Researcher: The target is a bacterial DUF721 domain-containing protein.

Target sequence: MKLNQQLNLKEVLLAALKSKLNSSDYCALLLYEKWESICGKEISEKTKPKSLYKNVLTVSVENPVLIFELGFIKNEFITKINEFFSSEINGLHLDKTIKIKNIRFVNK

Starting minibinder: NDIRDKLKKILERIIDLIMKKAEKRGKPGEIFAVIIELLELVEEMEKSGDEEEIEKIVKKLLKGLFSDDVDEDDLKEFEEILKELAKLIQ

Here is the predicted structure of the unmutated complex.
């Protein structure tokens, strides 16, 4: 379908998600949307966040060598992600906070 | 505006069905993963425009969401919603 040129299907989906998700889950969704800005172009091209459960973020990684390398900087990633969540929560004036305590890197 | 509101309501119905199925299966942490799959589906729909490819993408999402036992009524509802979505993005 050719929507009107002023419609963006992804923008409408995000608006629907914002209306249906609680604030913490919506902030977690923004992690996927802002993944490149958080981890940089090179890493974001080879990784994707897959799930967040019990404060553990699962990230799919393209190859085992990168998994090994990311393990060395895992704590830096956790810090960056939690700073992102804190910034988004403060900017939206949310009552609750979201934090991750660990990242699990998986191949695919 | 009318198209945007229609599309938003259709997507809200999809999200509601996904959340209901994830909660019913006792795996609430899967909501994030399913929403990411939905975002990827929407991106593929925007690129495709081919109705046959959209149907294949829809079936792939359904298989991922309902890989175990599937309630046929929920499956039919989900298929109808996705057909409406496909018509809007063609």
């Amino acid at each position: 379908m050719k929507l009107n040129q002023q419609l963006n299907l992804k923008e409408v989906l995000l608006a629907a998600l914002k209306s249906k998700l609680n604030s913490s889950d919506y902030c977690a969704l923004l992690l996927y949307e802002k993944w490149e800005s958080i981890c940089g172009k090179e890493i974001s091209e080879k990784t994707k966040p897959k799930s967040l459960y019990k404060n553990v973020l699962t990230v799919s990684v393209e190859n085992p060598v990168l998994i090994f390398e990311l393990g060395f900087i895992k704590n830096e990633f956790i810090t960056k992600i939690n700073e992102f969540f804190s910034s988004e929560i403060n900017g939206l004036h949310l009552d609750k906070t979201i934090k991750i305590k660990n990242i699990r890197f998986v191949n695919k | 505006n009318d198209i945007r509101d229609k599309l938003k309501k259709i997507l809200e119905r999809i999200i509601d069905l996904i959340m209901k199925k994830a909660e019913k299966r006792g795996k609430p942490g899967e909501i994030f993963a399913v929403i990411i799959e939905l975002l990827e589906l929407v991106e593929e729909m925007e690129k495709s425009g081919d109705e046959e490819e959209i149907e294949k993408i829809v079936k792939k999402l359904l298989k991922g969401l309902f890989s175990d036992d599937v309630d046929e009524d929920d499956l039919k509802e989900f298929e109808e919603i996705l057909k409406e979505l496909a018509k809007l993005i063609q």

All structures and binding effects here are computed, not measured.

Would E46N+A86K+Q90N be worth keeping for binding purposes?

Modeller: Not especially; predicted binding barely changes. On binder helix 2, Asn46 still touches target Leu9 but loses glutamate's hydrogen bonds to the backbone there. Terminal Asn90 loses a backbone bond to target Met1, and Lys86 makes no steady contact. Those bonds seem dispensable here.

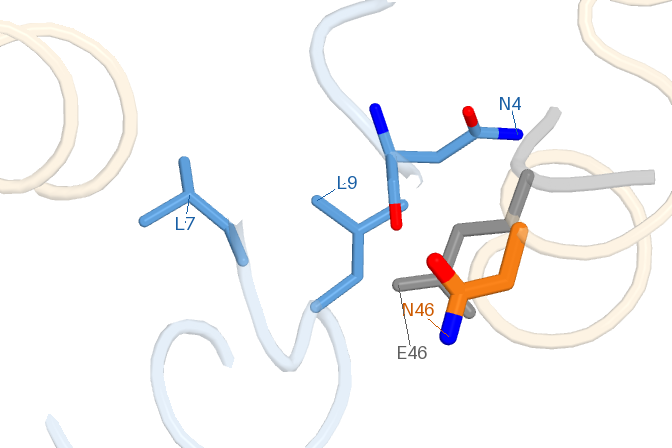
E46N near target Asn4, Leu7 and Leu9, with the old binder overlaid on the new pose, the old side chain gray, the new orange and target residues blue. Each close-up shows one of several predicted models, with close polar atoms joined by dashes; the description keeps to bonds found in a majority of the models.

Researcher: Does E12F+A33V+L39R give the target a stronger partner than the best design so far?

Modeller: No, a far weaker one in prediction, with no reliable pose. Binder Glu12 originally hydrogen-bonds to target Ser19, Ala33 grazes Lys50, and Leu39 rests against Leu13 and Tyr32. Putting charged arginine into that hydrophobic contact may be costly, but the mutations can't be separated.

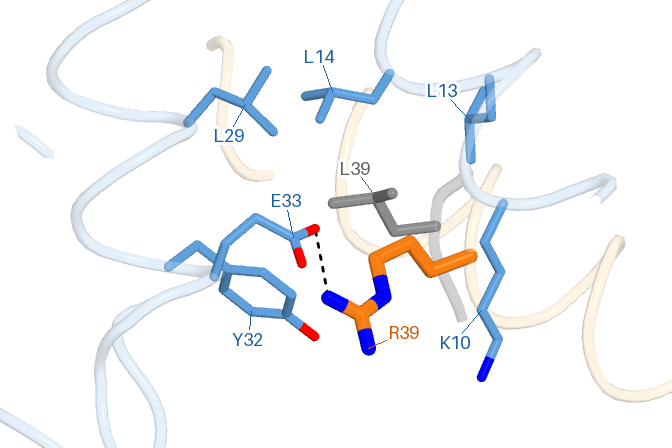
L39R with target Leu13, Leu29 and Tyr32.

Researcher: Does F32Y+I35S hurt binding?

Modeller: No, it is predicted to help, and both mutations are kept. On helix 2, the binder's Tyr32 retains phenylalanine's packing against target Ala28, Leu29 and Lys50 and adds a hydrogen bond to Ala28's backbone. Smaller Ser35 leaves target Leu21 but still meets Leu17 and Leu29. The added bond, reduced bulk or both could be responsible.

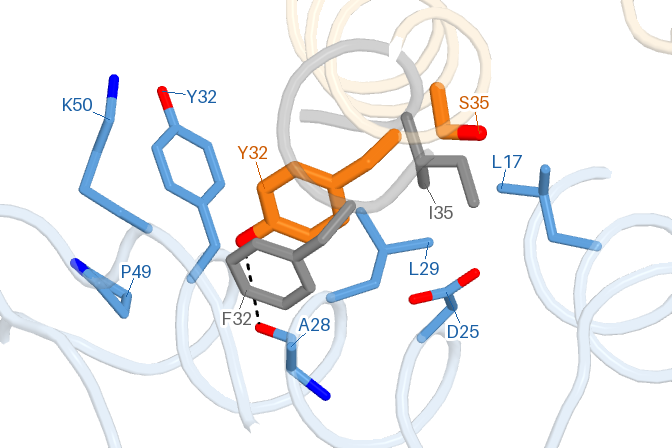
F32Y+I35S with target Leu17, Ala28, Leu29 and Lys50.

Researcher: Following K8Y+I36V+E46N, how does the binder compare with the best design so far?

Modeller: It is predicted to bind worse. On helix 1, Tyr8 extends lysine's contacts with target Ala15 and Ala16 to Val12 and hydrogen-bonds to Ser19, while Val36 stays against target Tyr32. However, Asn46 loses its backbone bonds, binder Arg4 its salt bridge to target Glu11, and binder Glu12 its bond to Ser19. These polar losses may add up.

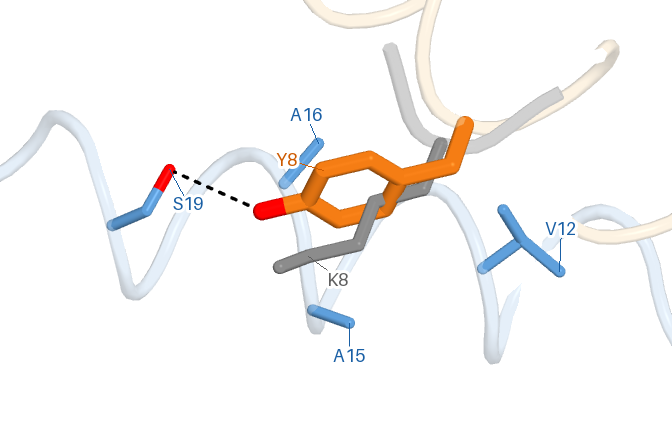
K8Y with target Val12, Ala15, Ala16 and Ser19.

Researcher: How would K8Y+I31K+I36V change the interaction?

Modeller: It is expected to strengthen it, so all three carry forward. Binder Tyr8 again covers target Val12, Ala15 and Ala16, and Val36 meets target Tyr32. Lys31 only brushes target Lys20 and Leu21, giving up isoleucine's packing on Leu21. Binder Arg4 and Glu12 lose the same bonds as before, so the difference from the previous candidate presumably lies in gaining Lys31, retaining Glu46, or both.

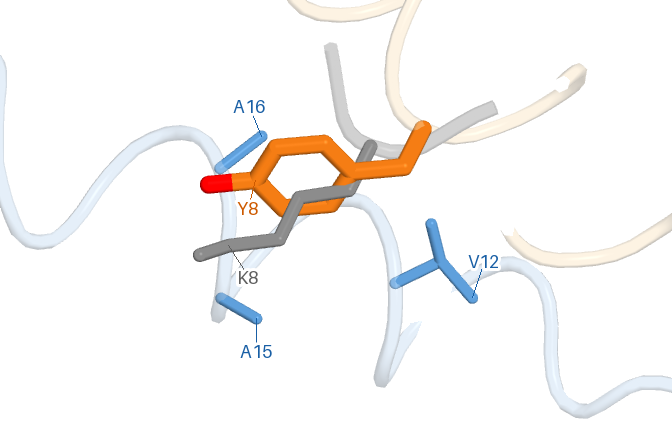
K8Y with target Val12, Ala15 and Ala16.

Researcher: What is the net effect of E40Y+E51D?

Modeller: No net effect on predicted binding. Binder Glu40 hydrogen-bonds to target Tyr32, whereas Tyr40 finds no lasting contact, suggesting that bond contributes little. Position 51, on helix 3, stays off the interface.

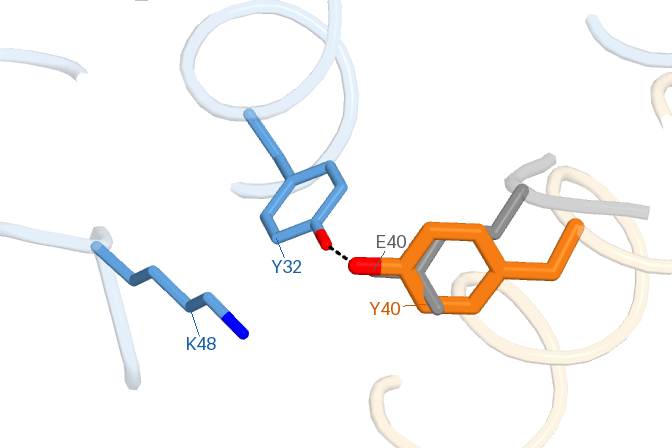
E40Y with target Tyr32 and Lys48.

Researcher: Would R4Y+M19F be worth adopting?

Modeller: Yes, predicted binding improves, and both stay. On helix 1, Tyr4 keeps arginine's contact with target Val12 and adds Leu7. Phe19 keeps methionine's contacts with target Lys20 and Leu21 and adds Leu17. The rings plausibly cover more hydrophobic surface, though neither earns the credit alone.

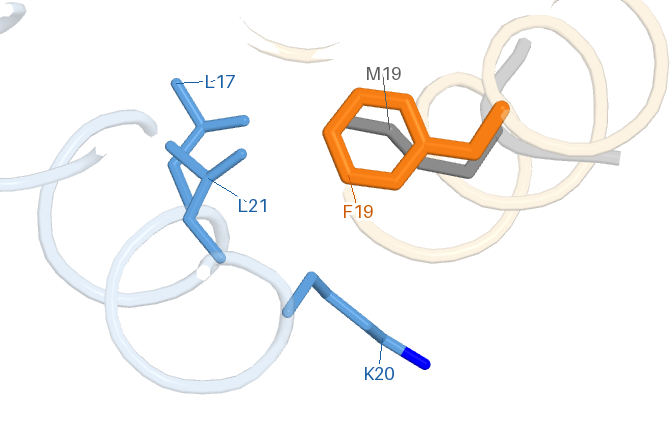
M19F with target Leu17, Lys20 and Leu21.

Researcher: Could you check whether L7A+A22L+S35A makes a stronger partner?

Modeller: Yes, a stronger one by prediction, and it becomes the best design so far. Binder Ala7 trades contacts with target Leu9 and Val12 for target Leu7, while binder Ile89 regains Leu9. Leu22 makes no steady target contact. Ala35 meets target Leu17 and Leu29 as serine does. Alanine generally suits helices and leucine neighbours better, but the contacts don't settle the cause.

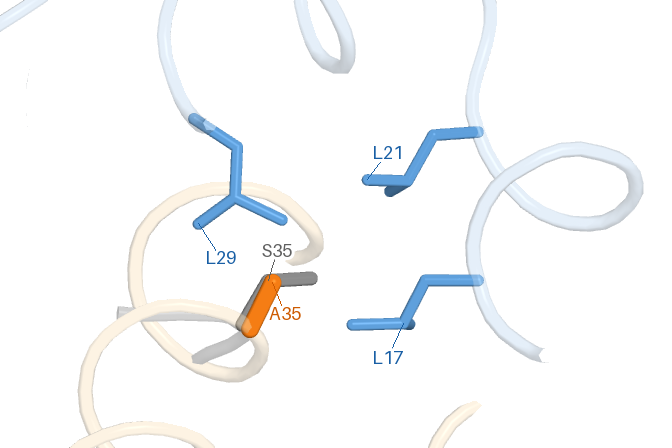
S35A with target Leu17, Leu21 and Leu29.

Researcher: Does A35S+E46N+A86K hurt binding?

Modeller: No, computed binding is essentially unchanged. Binder Ser35 keeps target Leu17 and Leu29, Asn46 touches Leu9 without the backbone bond, and Lys86 stays clear. Either small residue appears acceptable at 35, so alanine may not explain the preceding gain.

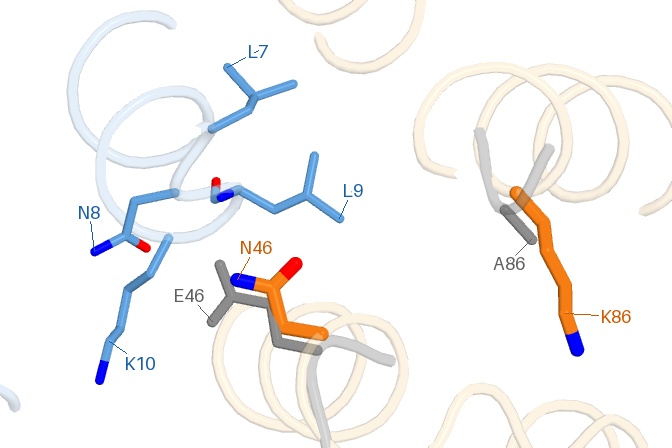
E46N+A86K with target Leu7, Asn8, Leu9 and Lys10.

Researcher: Following Y4N+L38Y, how does binding compare?

Modeller: It is predicted to be worse. Binder Asn4 keeps target Val12, reaches Leu7 and hydrogen-bonds to the backbone of Gln6 and Asn8. Tyr38, like leucine, touches target Leu13, but binder Ile15 loses Leu13 and Ile89 loses Leu9. New hydrogen bonds may not repay disturbed hydrophobic packing.

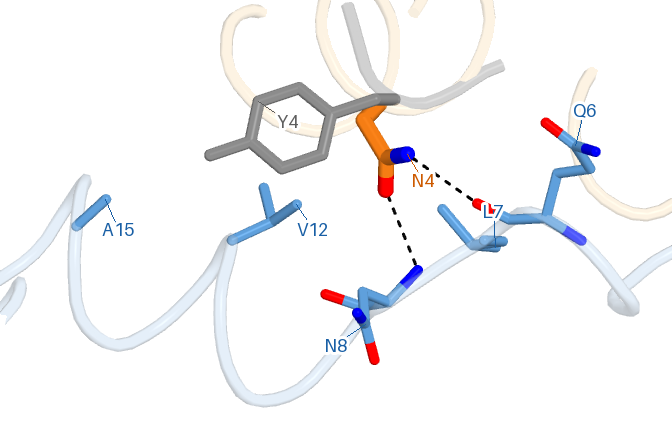
Y4N with target Gln6, Leu7, Asn8 and Val12.

Researcher: How would E46N+E79R change the interaction?

Modeller: It likely wouldn't, according to the prediction. Binder Asn46 preserves glutamate's packing and backbone bond at target Leu9, adding a bond to Leu7's backbone. Position 79, on helix 4, makes no steady contact. The charge at 46 seems unnecessary.

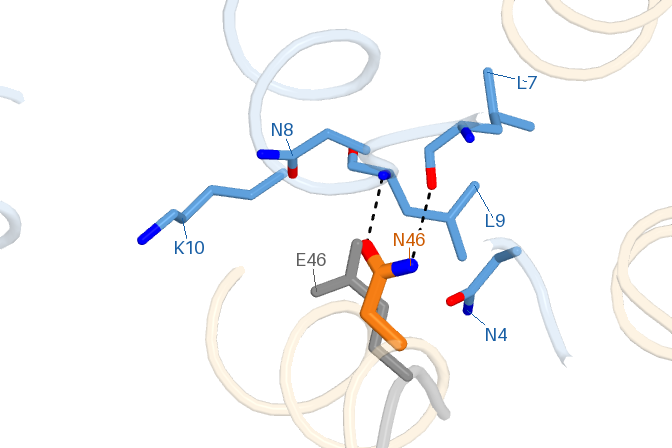
E46N with target Leu7, Asn8 and Leu9.

Researcher: What is the net effect of I15L+L39Y+L85Y?

Modeller: A net loss in predicted binding. Binder Leu15 keeps target Ala16, Leu17 and Lys20 but loses Leu13. Tyr39 also leaves Leu13, meeting Leu14 instead, while Tyr85 retains target Leu9. Uncovering Leu13 from two sides is a plausible cause.

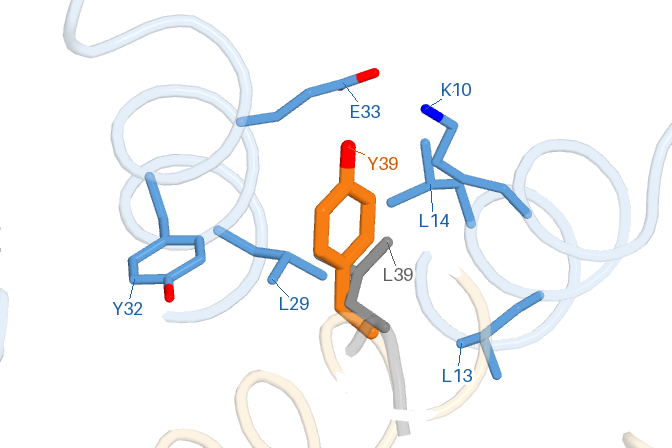
L39Y with target Lys10, Leu13, Leu14 and Tyr32.

Researcher: Would Y32F+A35I+E46M be worth keeping?

Modeller: No, predicted binding declines sharply. Binder Phe32 loses contact with target Asp25 and tyrosine's backbone bond, by now to Pro49. Met46 touches target Leu9 without hydrogen bonding. Ile35 reaches target Leu21, but binder Phe19 loses Leu17, perhaps through crowding. Together with the F32Y+I35S gain, this suggests tyrosine at 32 and a small residue at 35 make the better pair.

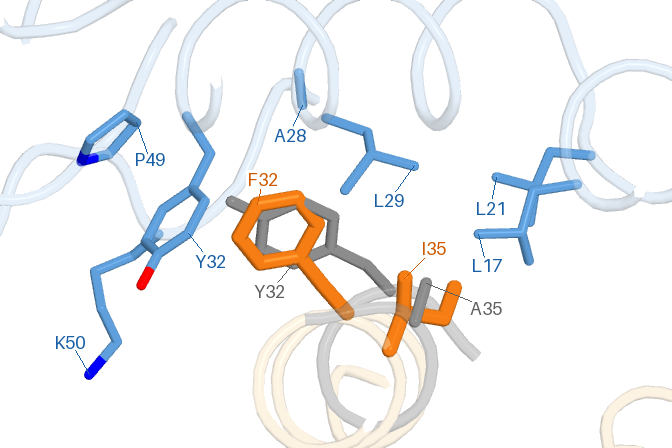
Y32F+A35I with target Leu17, Leu21, Leu29 and Pro49.

Researcher: Does E12W+L38E give the target a stronger partner?

Modeller: No, a weaker one in the model. Binder Trp12 lies against target Ala16 and Lys20 and hydrogen-bonds to Ser19, but forfeits glutamate's salt bridge to Lys20. Glu38 merely skims target Leu13 and Leu17, replacing leucine's packing on Leu13 with a charge. Either change could be costly.

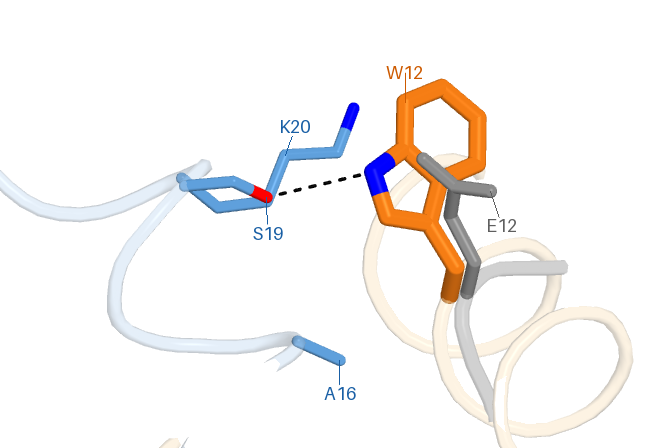
E12W with target Ala16, Ser19 and Lys20.

Researcher: Does L11D+E12W hurt binding?

Modeller: Yes, it is predicted to hurt badly. Binder Leu11 nestles against target Val12 and Leu13, whereas Asp11 holds neither. Trp12 shifts onto Val12, Leu13 and Ala16, losing Lys20, and binder Ile3, Tyr4 and Tyr8 each lose a contact. Since the previous candidate also carries Trp12, a charge at this hydrophobic position probably explains the steeper fall.

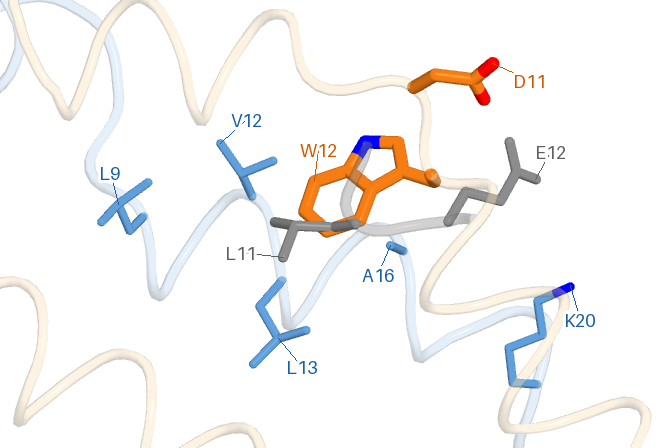
L11D+E12W with target Val12, Leu13, Ala16 and Lys20.

Researcher: Following N1S+E40A+E46Q, how does the binder compare?

Modeller: It is expected to bind comparably. Binder Ser1 lets go of target Gln5, and Ala40 loses the bond to target Tyr32. Gln46 keeps the contacts with target Leu9 and adds a bond to Leu7's backbone. These polar positions appear tolerant.

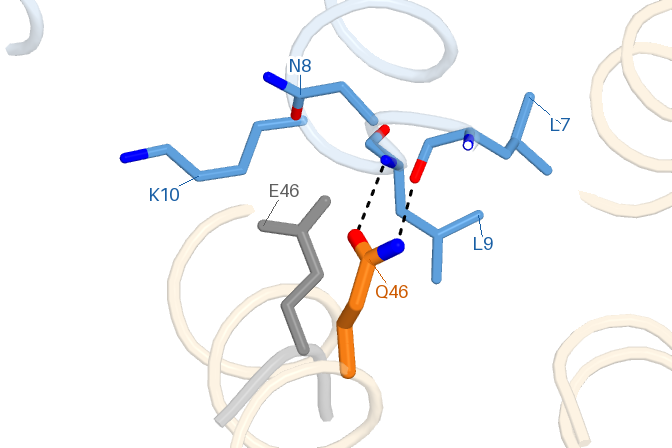
E46Q with target Leu7, Asn8, Leu9 and Lys10.

Researcher: Which design is best overall?

Modeller: The one carrying R4Y+L7A+K8Y+M19F+A22L+I31K+F32Y+I35A+I36V. It is predicted to bind far better than the start, with a confidently modelled interface.

Final sequence: NDIYDKAYKILERIIDLIFKKLEKRGKPGEKYAVAVELLELVEEMEKSGDEEEIEKIVKKLLKGLFSDDVDEDDLKEFEEILKELAKLIQ

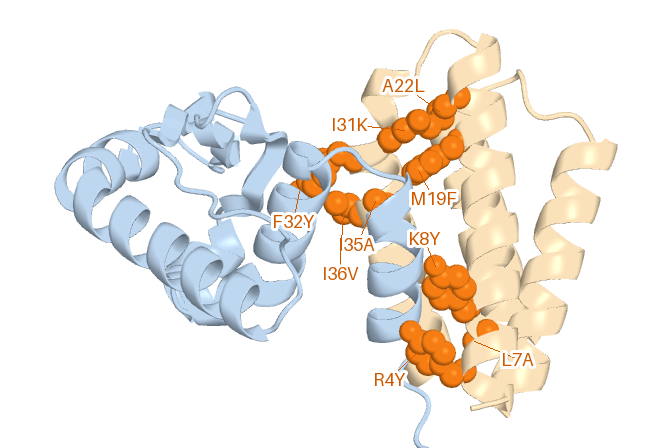
The final complex, with the target pale blue, the binder pale orange and side chains differing from the start as orange spheres.

Researcher: What does this target want from a binder?

Modeller: The predictions favor hydrophobic coverage of target Leu9, Val12, Leu13, Leu17 and Leu29, mainly by binder helices 1 and 2. Binder Leu11, Ile15, Leu38, Leu39 and Val42 surround Leu13, and aromatics at 4, 8 and 19 extend the coverage along helix 1. They also favor tyrosine at binder position 32, bonded to the target backbone, alongside alanine or serine at 35.

Binder Glu12 and Asp16 pair with target Lys20, and Glu43 with Lys10, though their individual worth is unresolved. Position 46 can accept glutamate, asparagine or glutamine, and 40 is flexible.

The things to avoid are charges at binder positions 11, 38 and 39, tyrosine at 38 or 39, large aromatics at 12 and renewed bulk at 35. Each appears only in combination with other mutations, so these cautions remain inferences from the predictions.